The target is a phosphopantetheine attachment site protein from Roseobacteraceae.

Target sequence: MADTAQLAEKILEFLRDEIDDEDVALDAQTALFSDGLIDSFAMAGLIEFLEEETGKTIAQSDVVLENFDSIEKIVAFLSQD

Starting antibody Fv, with each chain numbered sequentially: VH: QVQLVQSGAEVKKPGSSVKVSCKASGGNFVAYPHSWVRQAPGQGLEWMGWIIPFFGTANYAQKFQGRVIITADESSNTAYMELNSLKSEDTAVYYCAKRQYIRDSDGGPRYVMVIAIWGQGTMVTVSS VL: DIVLTQTPLSLPVSLGDQASISCRSSQSVEDSSRNSYVHWYLQKPGQSPKLLIYKVSQRMSGVPDRFSGSGSGTDFTLKISRVEAEDLGVYFCSQLDPSRRSTFGAGTKLELK

Predicted complex (target, then binder):
Amino acid sequence: MADTAQLAEKILEFLRDEIDDEDVALDAQTALFSDGLIDSFAMAGLIEFLEEETGKTIAQSDVVLENFDSIEKIVAFLSQD
Amino acid sequence: QVQLVQSGAEVKKPGSSVKVSCKASGGNFVAYPHSWVRQAPGQGLEWMGWIIPFFGTANYAQKFQGRVIITADESSNTAYMELNSLKSEDTAVYYCAKRQYIRDSDGGPRYVMVIAIWGQGTMVTVSS
Amino acid sequence: DIVLTQTPLSLPVSLGDQASISCRSSQSVEDSSRNSYVHWYLQKPGQSPKLLIYKVSQRMSGVPDRFSGSGSGTDFTLKISRVEAEDLGVYFCSQLDPSRRSTFGAGTKLELK
């Protein structure tokens, strides 16, 4: 419970730095890549950040929008297993 | 660990096309930008463009817009650069390169994105 | 587009000399946090470029401490405190701008007198 909330907050902080626009609303359901909010260039950085924060390895086959297109989806994906 | 291995040298005539391949081994291929950089003999480095295989859309330097096509094949972890309408001034070594994030040496939370992993280069010679 | 101007283009040295290479950008490369994403590469004959220093002053793993980088704003410097034979080659500065474009300086050839 607390670990997923902490992860979500860290992801939000990472994404705030990437967006560099204080006026953009960003919550757990906000579409990140499919709506173009986050530069496609940031995908690699996000994966590096997530692997370090969780100690997990993200397989190439798991890099799909269903897992990565919102904070909620990312946390759900990384909370499996 | 991550290695980029490029196709072999090519000799081409003006007006033809060349397609250089770059096979990645190790690491995550689909999420990372794959860049192409060339170097004419005795000259500096010239960035051509990049692709992120997951998104499939390439981005090109203005100079090459309309002549270069950058693609990726996820099933073989291979990126391609095709340069059309070749001229003698296109004689160069063509490098594929992968950008990566590097953690700051001071242990801070920030990562820095740099071009850090390079293929061995592919010499393309355009002559009549 | 940002232009990186390196000086000198050729730098003859004796082994053991100190070497200093300048890279000047046509406009500031600082982000809002005053970080500059200027990097230094060494290319030896017949080889691909190798990253030495990133983000102005950060040495890559395995790069000796005789290499140091400094600078801010538009002016950046690479120094080698005591040149060794393995340091010879062409040095490039580069930058990655926020619009995802890279640019490179023309290079500085470090060579024996």
């Amino acid at each position: 419970m607390a670990d997923t909330a902490q992860l979500a907050e860290k992801i939000l902080e990472f994404l705030r730095d990437e967006i560099d626009d204080e006026d953009v609303a960003l919550d757990a359901q906000t579409a990140l890549f499919s709506d173009g909010l986050i530069d496609s260039f940031a995908m690699a950085g996000l994966i590096e950040f997530l692997e370090e924060e969780t100690g997990k390895t993200i397989a190439q086959s798991d890099v799909v929008l269903e897992n990565f297109d919102s904070i909620e989806k990312i946390v759900a994906f990384l909370s499996q297993d | 660990q991550v290695q980029l291995v490029q196709s072999g040298a090519e000799v081409k005539k003006p007006g033809s096309s060349v397609k250089v391949s770059c096979k990645a081994s190790g690491g995550n291929f689909v999420a990372y930008p794959h860049s192409w950089v060339r170097q004419a003999p005795g000259q500096g480095l010239e960035w051509m463009g990049w692709i992120i295989p997951f998104f499939g859309t390439a981005n090109y330097a203005q100079k090459f817009q309309g002549r270069v096509i950058i693609t990726a094949d996820e099933s073989s972890n291979t990126a391609y650069m095709e340069l059309n309408s070749l001229k003698s001034e296109d004689t160069a070594v063509y490098y594929c390169a992968k950008r990566q994030y590097i953690r700051d040496s001071d242990g801070g939370p920030r990562y820095v994105m740099v071009i850090a992993i390079w293929g061995q280069g592919t010499m393309v010679t355009v002559s009549s | 587009d940002i232009v990186l101007t390196q000086t000198p283009l050729s730098l003859p040295v004796s082994l053991g000399d100190q070497a200093s290479i300048s890279c000047r950008s046509s406009q500031s490369v600082e982000d809002s946090s005053r970080n500059s994403y200027v990097h230094w590469y060494l290319q030896k004959p017949g080889q691909s470029p190798k990253l030495l220093i990133y983000k102005v002053s950060q040495r890559m793993s395995g790069v000796p401490d005789r290499f140091s980088g400094s600078g801010s704003g538009t002016d950046f410097t690479l120094k080698i405190s005591r040149v060794e034979a393995e340091d010879l080659g062409v040095y490039f500065c580069s930058q990655l701008d926020p619009s995802r474009r890279s640019t490179f300086g023309a290079g500085t050839k470090l060579e024996l007198k």

All structures and binding effects described here are computed predictions, not laboratory measurements.

## Round 1

What does heavy-chain F55->Y/Y101->L do to the starting design?

It ranks far worse and is dropped. Originally, heavy-chain F55 rests against target F33, S40 and M43, and heavy-chain Y101 against target A44 and G45. The variant cannot be placed reliably, so its contacts are unknown. An added hydroxyl may suit the largely nonpolar patch around F55 poorly, but neither substitution is tested alone.

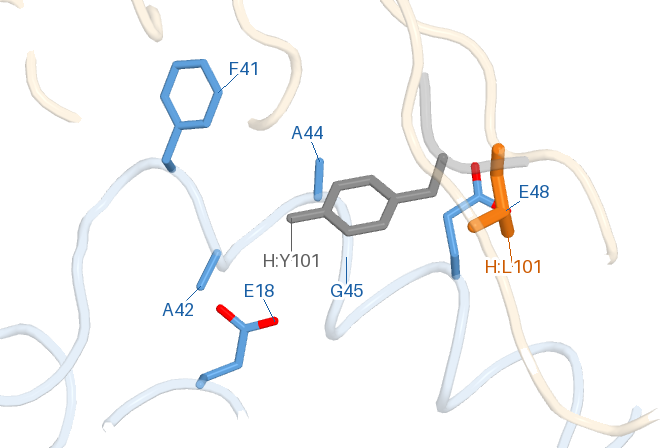
Heavy-chain Y101->L overlaid on the earlier pose near target A44 and G45, with the old side chain gray, the new orange and target residues blue. These views use one predicted model apiece and draw its polar contacts as dashes; the text counts only contacts that most of the models share.

## Round 2

How does light-chain S32->Y/R100->K fare?

The pair is predicted to be tolerated, without a gain, so the starting design remains the current lead. Lysine, like arginine, forms a salt bridge with target D39 and lies against target F41, suggesting that either long, positive side chain serves. Light-chain Y32 only grazes target D20, where serine had no lasting contact.

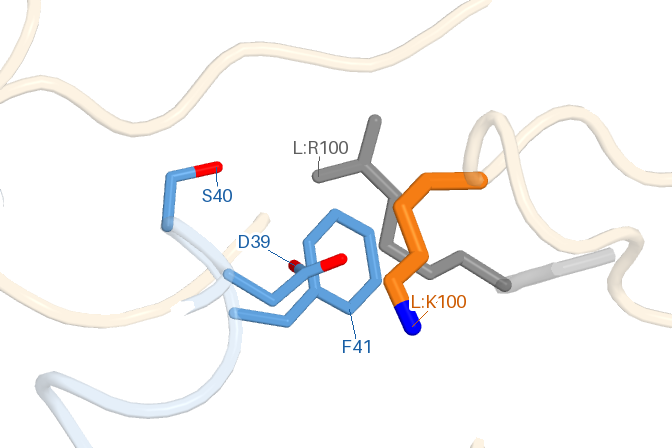
Light-chain R100->K beside target D39, S40 and F41.

## Round 3

What happens with heavy-chain F29->Q/V30->S plus light-chain R100->F?

These substitutions are predicted to be very damaging and are discarded. In the current lead, the heavy-chain F29 backbone hydrogen-bonds to target Q60, and heavy-chain V30 touches target Q60 and V63. No dependable arrangement emerges for the variant. Phenylalanine cannot form the salt bridge to target D39, one plausible cause among several.

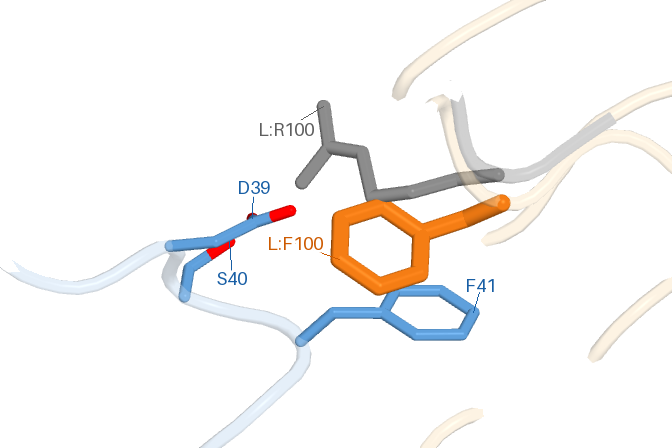
Light-chain R100->F overlaid on the earlier pose near target D39 and F41.

## Round 4

Where does heavy-chain T57->S/Y101->L with light-chain N35->Y rank?

It ranks better and becomes the current lead. Heavy-chain L101, in CDR-H3, keeps the contacts with target A44 and G45 and adds target E48. The other two positions make no stable contact before or after.

Elsewhere, heavy-chain R110 gains a salt bridge to target E52 and light-chain S32 a hydrogen bond to target D20, while heavy-chain Y32 loses its bond to target E48. Leucine may fit this helix well, though its contribution is not isolated. Its presence here casts suspicion on heavy-chain F55->Y in round 1.

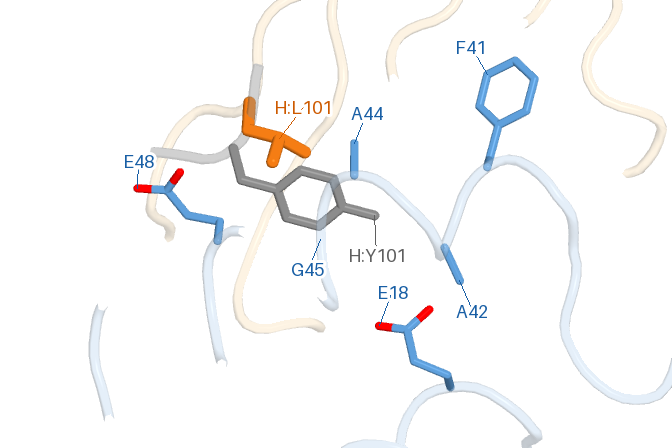
Heavy-chain Y101->L beside target A44, G45 and E48.

## Round 5

Is heavy-chain V30->I/Y32->I/R103->Y expected to help or hurt?

It is expected to hurt badly, and the current lead stands. Heavy-chain I30 keeps target Q60 but loses V63, and heavy-chain position 32 moves from target A44 to E48. Heavy-chain Y103 trades a salt bridge with target E52 for a glancing contact with E13. The antibody also shifts, pulling heavy-chain F54 off target M43 and V64, so lost nonpolar packing may contribute.

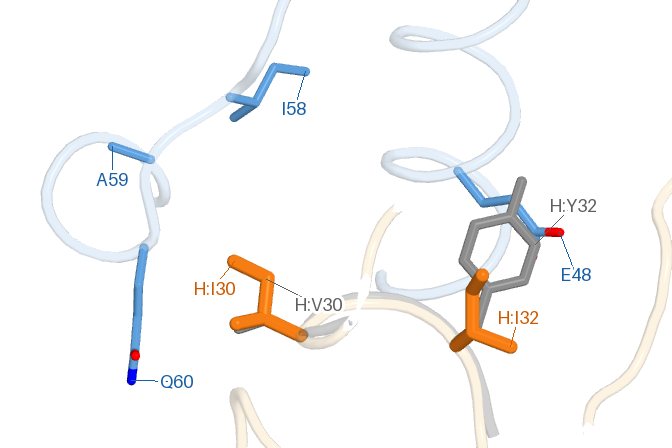
Heavy-chain V30->I/Y32->I near target E48 and Q60, with the old binder overlaid on the new pose.

## Round 6

What follows from heavy-chain I52->V/F54->H?

The variant is predicted to bind more weakly and is set aside. In CDR-H2, the shorter V52 keeps target F41 but loses S40. Heavy-chain H54 meets target Q60 and V63, whereas phenylalanine covered M43, V63, V64 and L65. As the antibody shifts, heavy-chain F55 also leaves target F33. New contacts elsewhere apparently fail to repay the lost hydrophobic coverage.

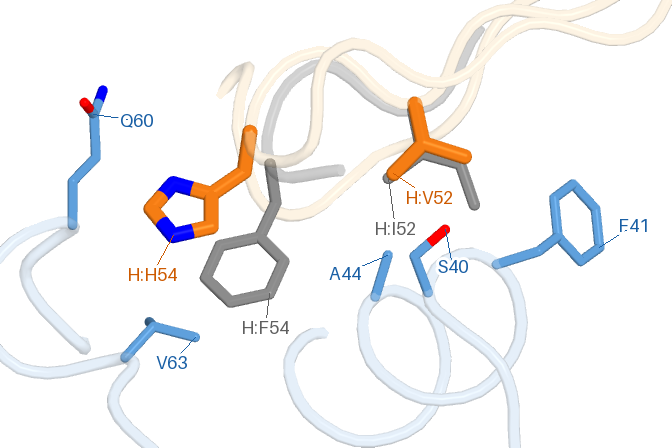
Heavy-chain I52->V/F54->H near target F41, Q60 and V63, with the old binder overlaid on the new pose.

## Round 7

How does heavy-chain Y32->H with light-chain R100->L compare?

It ranks far worse and is not kept. Heavy-chain Y32 had touched target A44, while light-chain R100 engaged target D39 and F41. The variant's placement is uncertain, but leucine has no charge to offer D39, which echoes round 3.

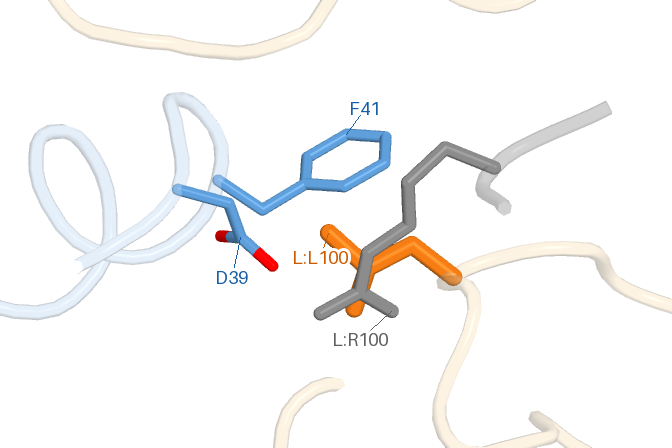
Light-chain R100->L with target D39 and F41.

## Round 8

What is the effect of heavy-chain W50->F/F54->D/R103->L?

The combination is predicted to be severely damaging, so the current lead stays. The original side chains meet target F41, the M43/V63/V64/L65 patch and E52, respectively. With no trustworthy model of the new complex, the cause is open, although putting a charged aspartate against that nonpolar patch is probably costly.

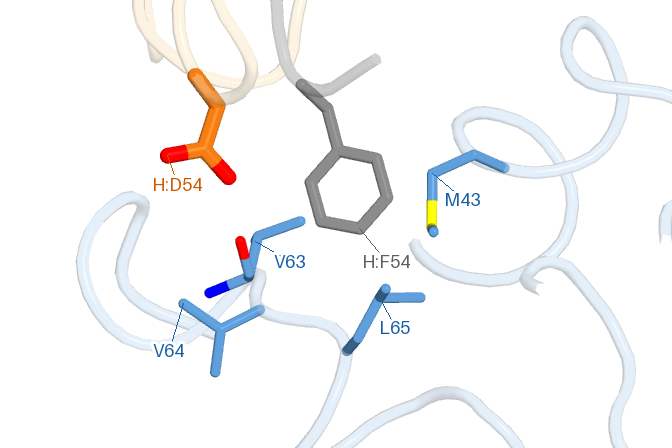
Heavy-chain F54->D overlaid on the earlier pose near target M43, V63, V64 and L65.

## Round 9

How does the design respond to heavy-chain F29->Y/F55->G?

Predicted binding is much weaker, and the pair is dropped. Heavy-chain position 29 loses its backbone hydrogen bond to target Q60. Heavy-chain G55 merely brushes target S40, where phenylalanine also covered F33 and M43, and the antibody shifts. Removing the ring plausibly leaves that hydrophobic surface without a partner.

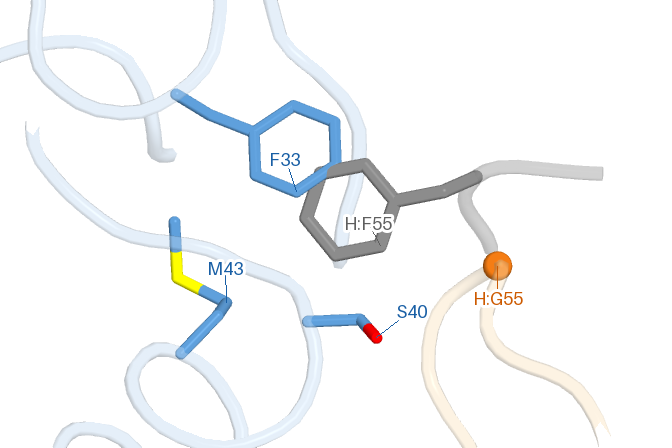
Heavy-chain F55->G beside target F33, S40 and M43.

## Round 10

What comes of heavy-chain R103->E with light-chain S32->N?

Both together are predicted to be tolerated, and the current lead is unchanged. Heavy-chain E103 replaces a salt bridge to target E52 with a nearby like charge, and light-chain N32 loses the hydrogen bond to target D20. These contacts do not explain the level ranking. Perhaps both interactions are exposed to water and contribute little.

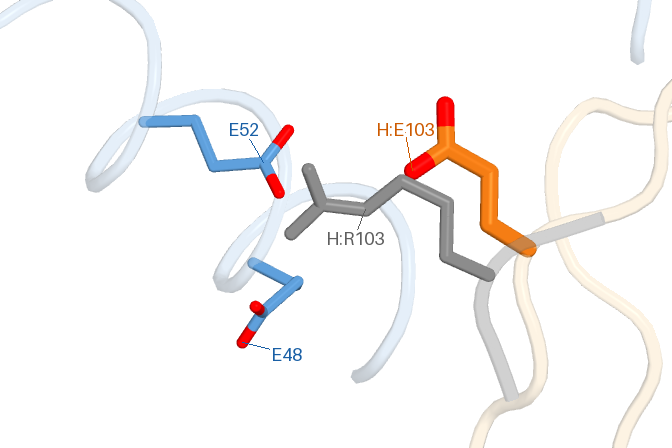
Heavy-chain R103->E near target E48 and E52.

## Round 11

Where does heavy-chain A31->L/F54->H leave the design?

It is predicted to bind more tightly and becomes the current lead. Heavy-chain A31 only skimmed target M43, A44 and I47, whereas leucine sits against I47 and V63. Heavy-chain H54 gives up target M43, V64 and L65, but touches Q60 and V63 and hydrogen-bonds to Q60 and the V63 backbone.

The antibody shifts, so heavy-chain N28 bonds to target E51 and the I58 backbone while heavy-chain F29 releases target Q60. The same histidine was part of a worse design in round 6, so its value seems to depend on its neighbours: leucine may restore the nonpolar packing that histidine surrenders.

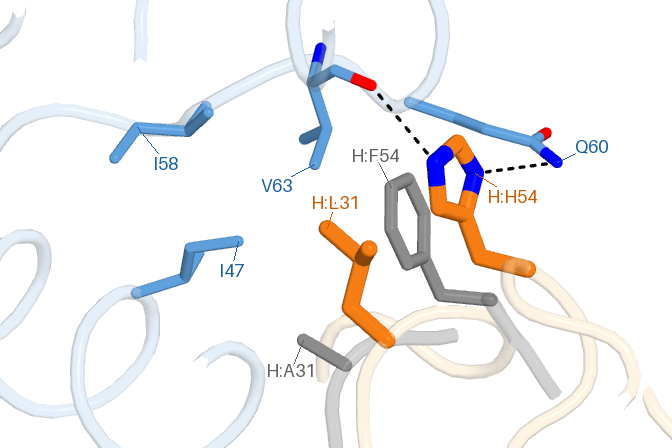
Heavy-chain A31->L/F54->H near target I47, Q60 and V63, with the old binder overlaid on the new pose.

## Round 12

What does heavy-chain L31->F/I52->F bring?

The pair is expected to hurt greatly and is discarded. Heavy-chain L31 had fitted against target I47 and V63, and heavy-chain I52 against target F41 and A44. The variant finds no convincing position. Two bulky rings may overcrowd spaces that suit branched aliphatic side chains.

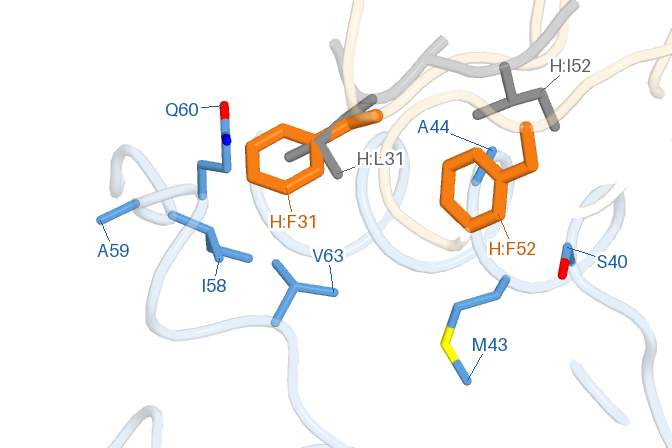
Heavy-chain L31->F/I52->F with target S40, M43, A44 and V63.

## Round 13

How does heavy-chain F55->I with light-chain S32->W rank?

It ranks far worse, leaving the current lead in place. The antibody docks differently: heavy-chain position 55 moves from target S40 and M43 to F49, and light-chain position 32 exchanges hydrogen bonds with target D20 for packing against F33 and L65. Losing the phenylalanine, adding a large tryptophan, or both may disfavor the earlier arrangement.

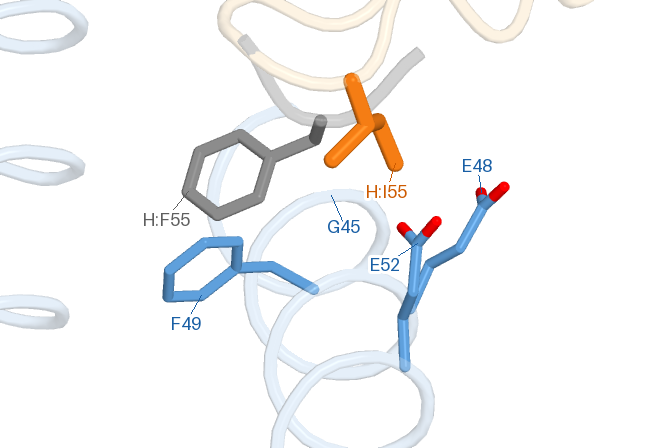
Heavy-chain F55->I near target F49, with the old binder overlaid on the new pose.

## Round 14

What is predicted for heavy-chain R99->D/R110->K?

It is predicted to be highly damaging and is not carried forward. Heavy-chain R99 lay against target F41 and hydrogen-bonded to its backbone, but aspartate scarcely reaches it. In a different binding orientation, heavy-chain K110 contacts target E48 and pairs with E51, where arginine paired with D17. A short, negative side chain at position 99 probably suits this acidic target poorly.

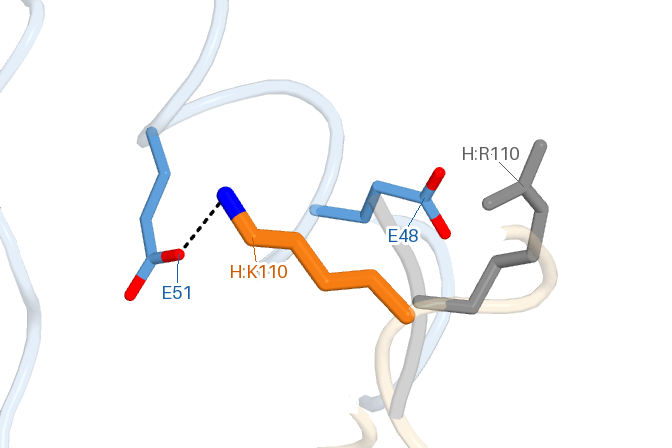
Heavy-chain R110->K near target E48 and E51, with the old binder overlaid on the new pose.

## Round 15

What happens when heavy-chain H54->F accompanies light-chain R100->N?

The design is predicted to bind far more weakly, and the current lead holds. Heavy-chain H54 had bonded to target Q60 and V63, and light-chain R100 formed salt bridges with target E18 and D39. The new contacts cannot be assigned reliably. Since earlier leads accommodate heavy-chain F54, the lost positive charge is the likelier cause.

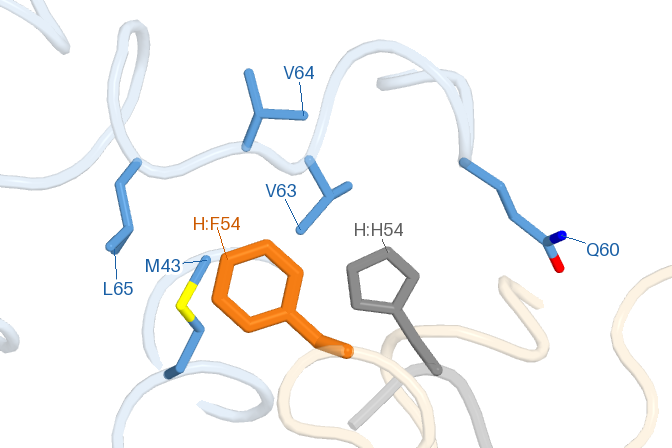
Heavy-chain H54->F with target M43, Q60 and V63.

## Round 16

How does heavy-chain Y32->R with light-chain S32->H fare?

The pair is predicted to be advantageous and joins the current lead. Heavy-chain Y32 no longer had a stable contact, whereas arginine lies along target E48 and forms salt bridges with E48 and E51. Light-chain H32 retains hydrogen bonding to target D20, adding packing and a bond to its backbone. Either gain may outweigh the hydrogen bonds that heavy-chain H54 and R99 lose to the target backbone.

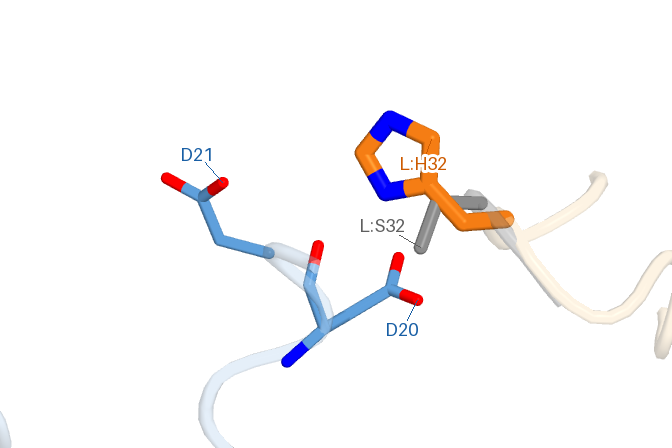
Light-chain S32->H beside target D20 and D21.

## Round 17

Is heavy-chain P33->V/R110->K expected to help or hurt?

It is expected to help, and the variant becomes the current lead. Heavy-chain V33 touches target F41 as proline did, and heavy-chain K110 settles against target E13, which arginine hardly reached. Heavy-chain I52 gains target S40, while heavy-chain R99 and L101 lose target E48. These mixed changes do not clearly explain the gain, but they point to R99->D as the likelier problem in round 14.

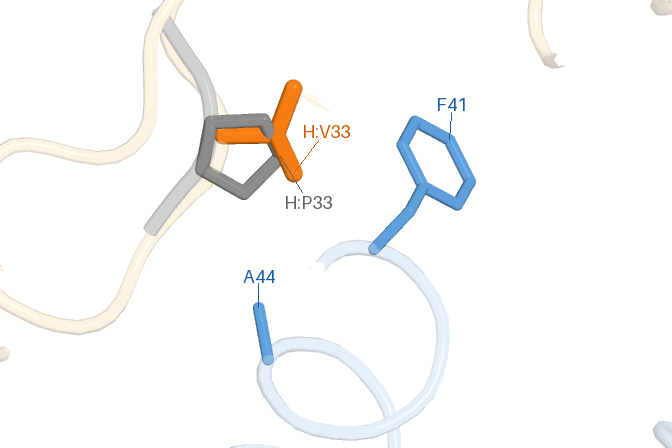
Heavy-chain P33->V beside target F41 and A44.

## Round 18

What results from light-chain P98->Q/S99->T?

It ranks about the same and is not adopted. Neither CDR-L3 position holds a contact with the target before or after, which may explain the tolerance. New hydrogen bonds from heavy-chain K110 to target D17 and from light-chain S33 to target D20 bring no evident benefit.

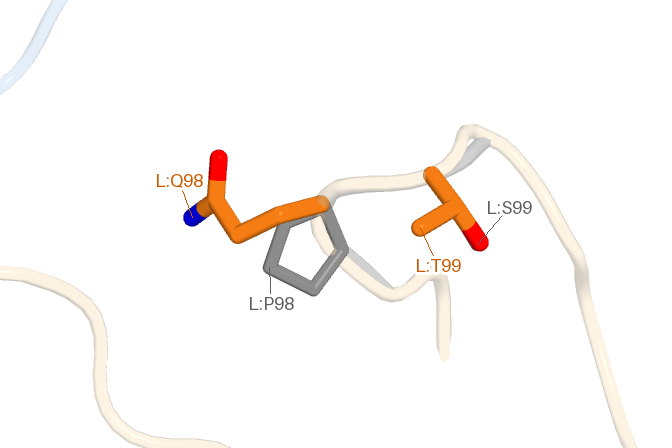
Light-chain P98->Q/S99->T, with no target residue close enough to draw.

## What the predictions favor

The best design overall comes from round 17 and ranks far better than the start, with a confidently modelled interface. It carries heavy-chain A31->L/Y32->R/P33->V/F54->H/T57->S/Y101->L/R110->K and light-chain S32->H/N35->Y.

Final sequence: VH: QVQLVQSGAEVKKPGSSVKVSCKASGGNFVLRVHSWVRQAPGQGLEWMGWIIPHFGSANYAQKFQGRVIITADESSNTAYMELNSLKSEDTAVYYCAKRQLIRDSDGGPKYVMVIAIWGQGTMVTVSS VL: DIVLTQTPLSLPVSLGDQASISCRSSQSVEDHSRYSYVHWYLQKPGQSPKLLIYKVSQRMSGVPDRFSGSGSGTDFTLKISRVEAEDLGVYFCSQLDPSRRSTFGAGTKLELK

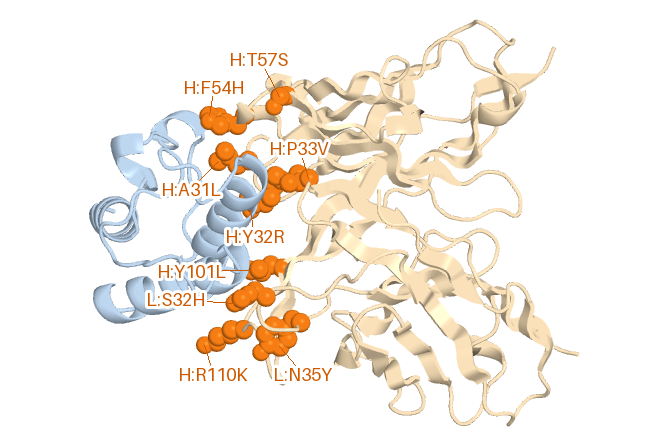
The whole final complex, with the target pale blue, the binder pale orange and side chains that differ from the start as orange spheres.

Because substitutions always come in groups, preferences at single positions are inferences. The predictions favor close packing around target F41, supplied by heavy-chain V33, W50 and R99 and light-chain L96 and R100. Nearby, they favor phenylalanine at heavy-chain 55 against target S40 and M43. Medium aliphatic side chains suit heavy-chain 31, against target I47, I58 and V63, and heavy-chain 52, against target S40 and A44. Alongside L31, heavy-chain H54 offers a polar partner for target Q60.

Around this core, the predictions favor well-placed positive charge: arginine or lysine at light-chain 100 for target D39, and arginine at heavy-chain 32 for target E48 and E51. Light-chain H32 suits target D20. Not every salt bridge matters equally, since a design with reversed charge at heavy-chain 103 is tolerated.

The changes to avoid are those seen in the poorly ranked designs, chiefly an uncharged residue at light-chain 100, aspartate at heavy-chain 54 or 99, replacement of heavy-chain F55, and bulky rings at heavy-chain 31 and 52 together.